# Nanobody changes against an actinomycete SnoaL-like domain-containing protein

Target sequence: MARLERVEAELALQRLAHNYCVAADGRDLPLWRSVWASEAVWETSADPDYIFTGIDAICVAVQRQWETFPVMQHGTVNQVLDIGSGSATGRCDVIIHVQLPDGGWITGGGTYEDRYERSDSGWRIGRRRVTAAFDLGPLSEVRP

Starting nanobody binder, numbered sequentially along the chain: EVQLVESGGGLVQAGGSLRLSCVASGITEPLKVVAWYRQPPGNERDWVATIVDDEVRYADSVKGRFTVSRDNAKNTLYLQMNSLEPEDTATYYCWDYRRIIWGQGTLVTVSS

Predicted complex (target, then binder):
């Protein structure tokens, strides 16, 4: 693998992490679809009911979040990748601010454990698994 | 299969008290962010209270009368309702924000 090809893969995989956050927070369904492989698995919890298989289920799941939470903001950092030929694995940390339906706020976070796939259309997330999830109390009780 | 089941509803006279329970089953992690909502007959669901860890926020209409507590060993959330008024008549639901699931509801009727 040429050095340029590896650098391009690194940048593309970083862009996937960005686009996941931008699409989720901006309610951008076309961009959200572009992040995932067609047979991808999104594991939002270890519970089988919260493992979404296939792009259609993943899109339904995020739309449910959009219907529930007035505002979300995701930030990912500390991406570490292991890039092979046609596939890759990686991890990053996430920090989330979420507005609840009652108008209150929480901060949460965790770790994404990822598998990536390369196709003719570029790199996609093949599996994203949330681990080490946590929440912090509501921030809305702070007055100016 | 993850389920939330509310219980403890019933008929009570104004000024009375009830304690509702919300029991979670099929979970591998404790309930962390849970809300109580209520739906008066013929109306939309109204927010009642939200608990995040040890902190609870209450709607103004129930503050001082309702108290939320939990028993993590039993995966159970409680809503203690005191000084009940006829306008508290509603079906009460618990809601787990992490899992985005509702319970089936328990009916509370407060007679004047």
């Amino acid at each position: 693998m040429a050095r340029l090809e590896r650098v391009e893969a690194e940048l593309a995989l970083q862009r996937l992490a960005h686009n996941y956050c931008v699409a989720a927070d901006g309610r951008d369904l076309p961009l959200w679809r572009s992040v995932w492989a067609s047979e991808a698995v999104w594991e939002t919890s270890a519970d089988p009911d919260y493992i979404f298989t296939g792009i259609d289920a993943i899109c339904v799941a995020v739309q449910r979040q959009w219907e529930t939470f007035p505002v979300m903001q995701h930030g990912t950092v500390n991406q570490v990748l292991d890039i092979g030929s046609g596939s890759a694995t990686g991890r990053c940390d996430v920090i989330i601010h979420v507005q609840l339906p009652d108008g209150g706020w929480i901060t949460g976070g965790g770790t994404y454990e990822d598998r990536y796939e390369r196709s003719d259309s570029g790199w996609r997330i093949g599996r994203r698994r949330v681990t080490a999830a946590f929440d912090l109390g509501p921030l809305s009780e702070v007055r100016p | 299969e993850v389920q939330l089941v509310e219980s403890g509803g019933g008929l009570v006279q104004a000024g009375g008290s009830l304690r509702l329970s919300c029991v979670a089953s099929g979970i591998t992690e404790p309930l962390k962010v849970v809300a109580w909502y209520r739906q008066p007959p013929g109306n939309e669901r109204d927010w009642v209270a939200t608990i995040v860890d040890d902190e609870v926020r209450y709607a103004d209409s129930v503050k001082g009368r309702f108290t939320v507590s939990r028993d993590n060993a039993k995966n159970t959330l409680y809503l203690q309702m005191n000084s009940l008024e006829p306008e508290d008549t509603a079906t009460y639901y618990c809601w787990d924000y992490r899992r985005i699931i509702w319970g089936q509801g328990t009916l509370v009727t407060v007679s004047s």

All structures and effects on binding described here were computed predictions, at best informed estimates, and none was measured.

## I100L

With I100L on the binder, predicted binding was about level with the starting design, which remained the current lead. In CDR3, I100 lay against target R64, Q65, T68 and F69. Leucine kept those neighbours and added a backbone hydrogen bond to R64, while binder Y97 reached target T68. Either hydrophobic isomer seemed to fit in this setting.

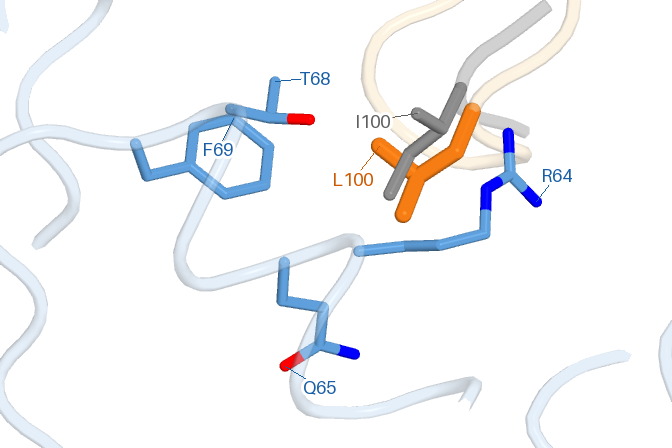
I100L beside target R64, Q65, T68 and F69, with the old side chain gray, the new one orange and target residues blue. Dashes in these pictures mark polar contacts in a single prediction; the text goes by what most predictions agree on, which may be fewer bonds.

## G26S

The modelled interaction between the target and the G26S candidate was essentially unaffected. G26, in CDR1, only grazed target D47, and serine's hydroxyl found no lasting partner on the target.

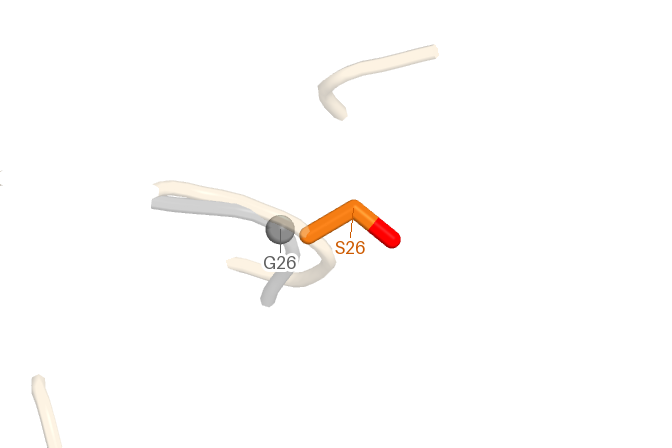
G26S, with no target residue close enough to be drawn.

## P30G

When it came to P30G, predicted binding stayed about where it was. Neither proline nor the more flexible glycine made a consistent target contact from this CDR1 position. Elsewhere, binder E55 came near the similarly charged target E141, without an evident net cost.

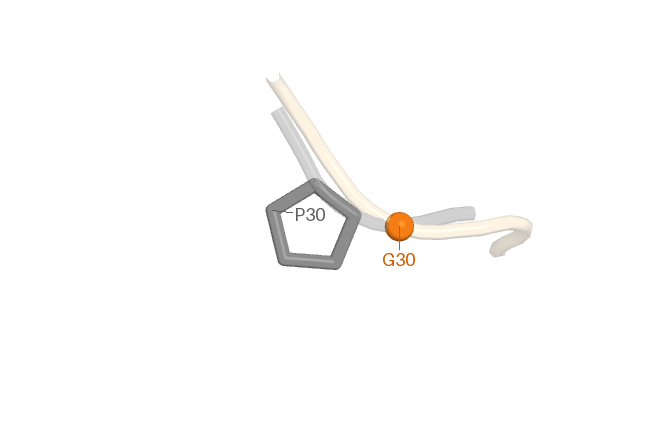
P30G, with no target residue near enough to show.

## G26P

For the G26P candidate, the computed affinity held steady. Proline restricts the backbone far more than glycine, yet this stretch of CDR1 tolerated it, and the faint contact with target D47 was apparently dispensable.

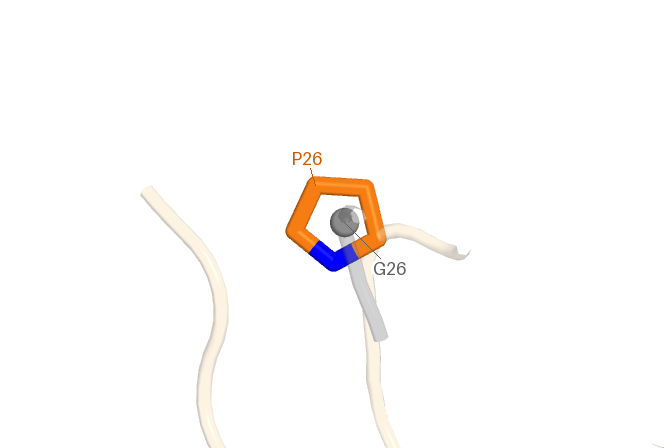
G26P, with no target residue within drawing range.

## G26V

G26V left predicted binding much the same. Valine, like serine and proline, did not engage the target. Such different side chains giving the same result suggested that binder position 26 contributed little to recognition.

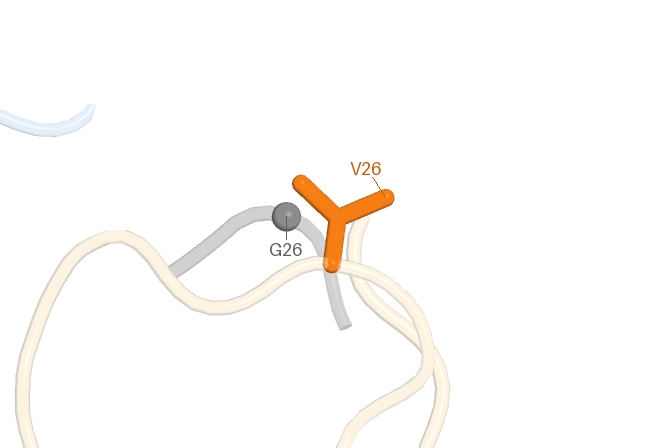
G26V, with no target residue close enough to appear.

## V52E

With V52E on the binder, predicted binding fell below that of the current lead. V52, in CDR2, rested against target G137. Glutamate instead met target I106 and brought its negative charge close to target D135, while binder V33 lost contact with that aspartate. Repulsion between the carboxylates was a plausible cause of the decline.

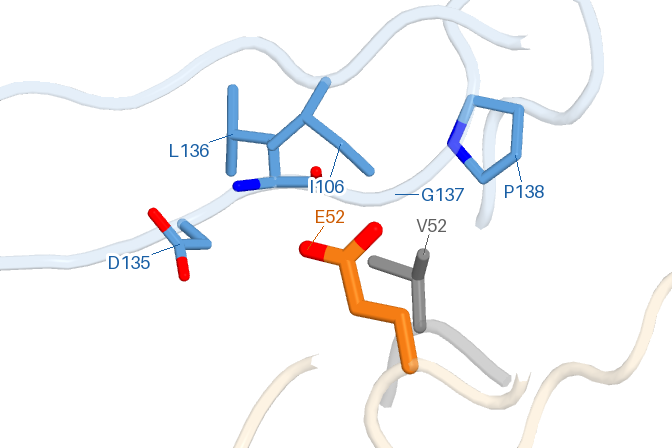
V52E among target I106, D135, L136, G137 and P138.

## R98K

The modelled interaction with the R98K candidate was about unchanged. R98, in CDR3, formed a salt bridge with target D135 and a hydrogen bond to the backbone of target F134. Lysine kept the charge but, lacking arginine's broad guanidinium group, held neither contact. Binder V33 also lost touch with D135. The contacts did not explain why these losses cost so little.

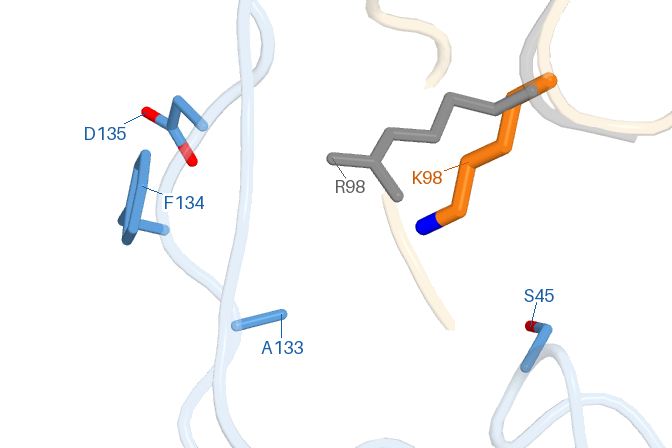
R98K near target S45, A133, F134 and D135.

## R99L

When it came to R99L, predicted binding got far worse. R99, in CDR3, lay against target Y50 and hydrogen-bonded to it through the binder's backbone. With leucine, the complex could not be modelled reliably, so no new contacts could be assigned. Leucine has the same backbone groups, which suggested that arginine's length or charge helped hold the loop in place.

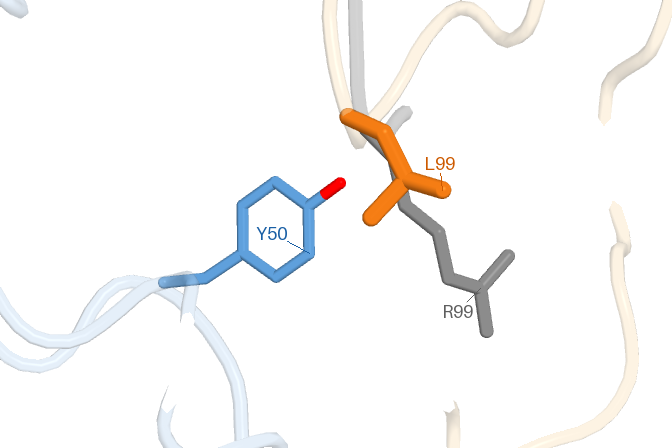
R99L beside target Y50.

## E55D

For the E55D candidate, the predicted affinity held roughly steady. In CDR2, glutamate had brushed target P138, and the shorter aspartate brushed G137 instead. Binder V52 gained contact with target D135 and L136, but exchanging one acid for another at the interface's edge brought no clear benefit.

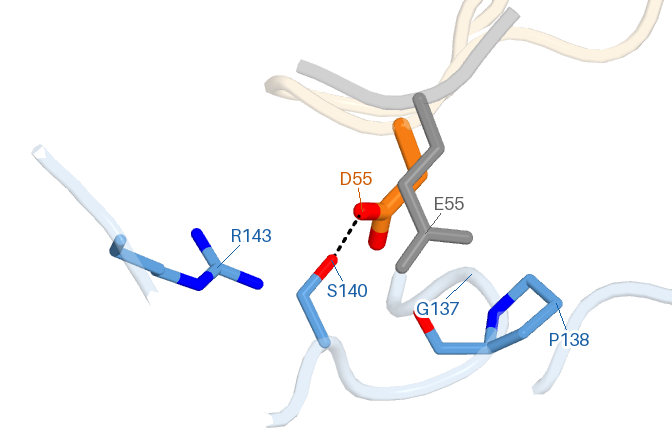
E55D near target G137, P138, S140 and R143.

## V52W

V52W diminished predicted binding. Tryptophan spread over target D135, L136 and G137, where valine had met only G137, and binder Y37 gained contact with target P101. The added contacts did not account for the decline, although the large ring may have been awkward to accommodate.

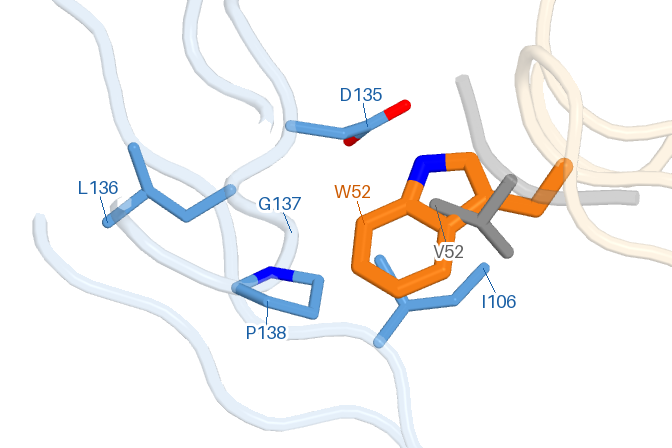
V52W among target I106, D135, L136, G137 and P138.

## V52Q

With V52Q on the binder, predicted binding was flat against the current lead. Glutamine traded valine's contact with target G137 for a hydrogen bond to the backbone of target W105. Binder V33 again lost contact with target D135, so that loss alone was unlikely to explain the V52E result. Glutamine resembles glutamate in size but is neutral, which supported charge as the problem there.

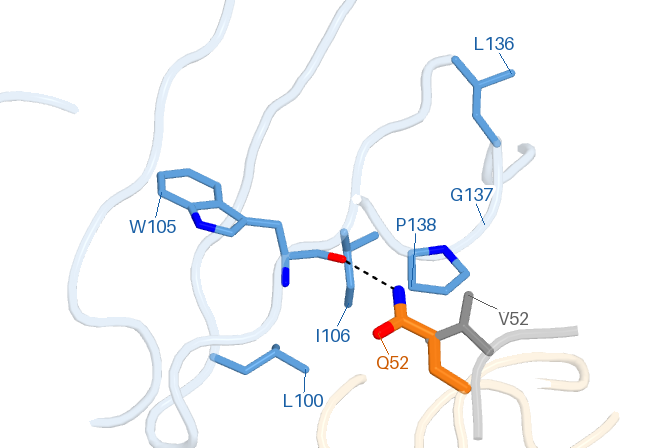
V52Q among target L100, W105, I106, L136, G137 and P138.

## R57T

The computed interaction with the R57T candidate was largely unaffected. R57, in CDR2, formed a salt bridge with target D102. The short, neutral threonine only skimmed target P138, and binder T50 lost its hydrogen bond to D102 as well. These polar contacts appeared expendable, perhaps because water could satisfy the same groups.

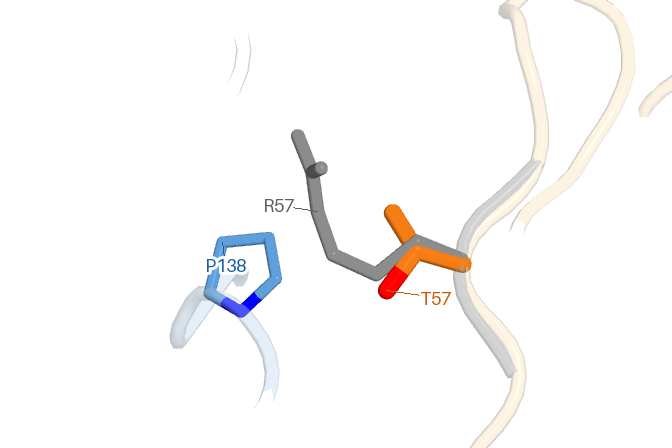
R57T near target P138, with the old binder laid onto the new pose.

## D53G

When it came to D53G, predicted binding got better, and this candidate became the current lead. D53, in CDR2, had lightly touched target D135, whereas glycine made no lasting target contact. The gain may have come from removing a negative charge near that aspartate, or from giving the loop more freedom.

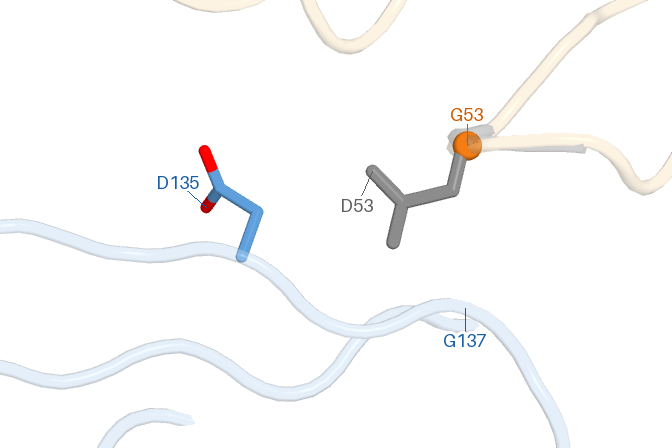
D53G near target D135 and G137.

## I100L on the D53G background

For I100L added to the current lead, the predicted affinity declined, and isoleucine was retained. Here I100 already made the backbone hydrogen bond to target R64 and lay against Q65, T68 and F69. Leucine kept these contacts and added packing against R64, so the contacts offered no explanation. A change that was neutral in one background proved unfavorable in another.

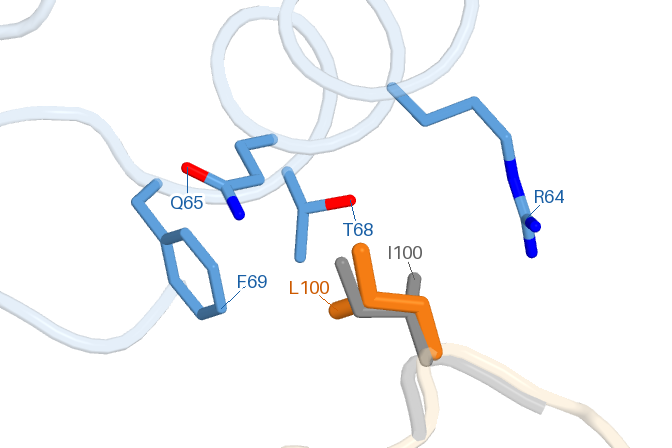
I100L in the D53G background, beside target R64, Q65, T68 and F69.

## K32N

K32N enhanced predicted binding, and the candidate, which also carried D53G, became the current lead. K32, in CDR1, had hydrogen-bonded to the backbone of target D135 in the starting design, but after D53G it only grazed A133, F134 and D135. Asparagine stayed in faint contact with D135, while binder Y97 gained contact with that residue. Replacing a long, poorly engaged side chain may have let CDR3 settle closer.

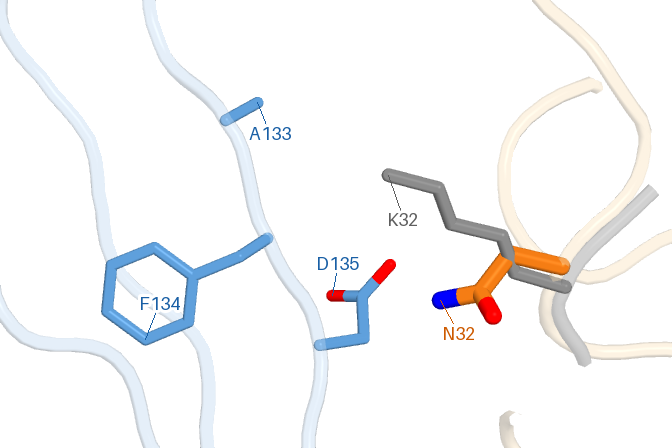
K32N near target A133, F134 and D135.

## The resulting design

The best design combined K32N+D53G. Its predicted binding was far better than that of the starting nanobody, and its interface was modelled with confidence.

Final sequence: EVQLVESGGGLVQAGGSLRLSCVASGITEPLNVVAWYRQPPGNERDWVATIVGDEVRYADSVKGRFTVSRDNAKNTLYLQMNSLEPEDTATYYCWDYRRIIWGQGTLVTVSS

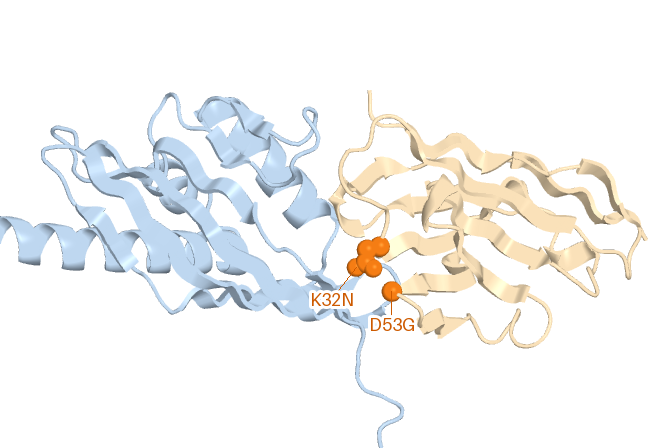
The whole final complex, with the target pale blue, the binder pale orange and the side chains that differ from the start as orange spheres.

## What the predictions favored

CDR3 carried much of the modelled interface. Aromatic W95 and Y97 covered a largely hydrophobic target surface including F69, V98, L100, P101 and I106, although neither binder residue was varied. Isoleucine was the safer choice at binder position 100, against target R64, Q65, T68 and F69. Arginine was strongly favored over leucine at position 99, where it finally engaged both Y50 and D47 of the target.

Around target D135, the predictions favored modest, uncharged binder side chains: asparagine at 32, glycine at 53, and valine or glutamine at 52. Binder R98 paired with D135 and R57 with target D102, but lysine and threonine, respectively, were tolerated in the starting background. Binder positions 26, 30 and 55 were indifferent to the changes tried.

The predictions argued against acidic side chains close to target D135, a bulky ring at binder position 52, and leucine at 99 or, once D53G was present, at 100. Extra contacts alone did not ensure better predicted binding, and both retained changes shortened side chains that were only weakly engaged.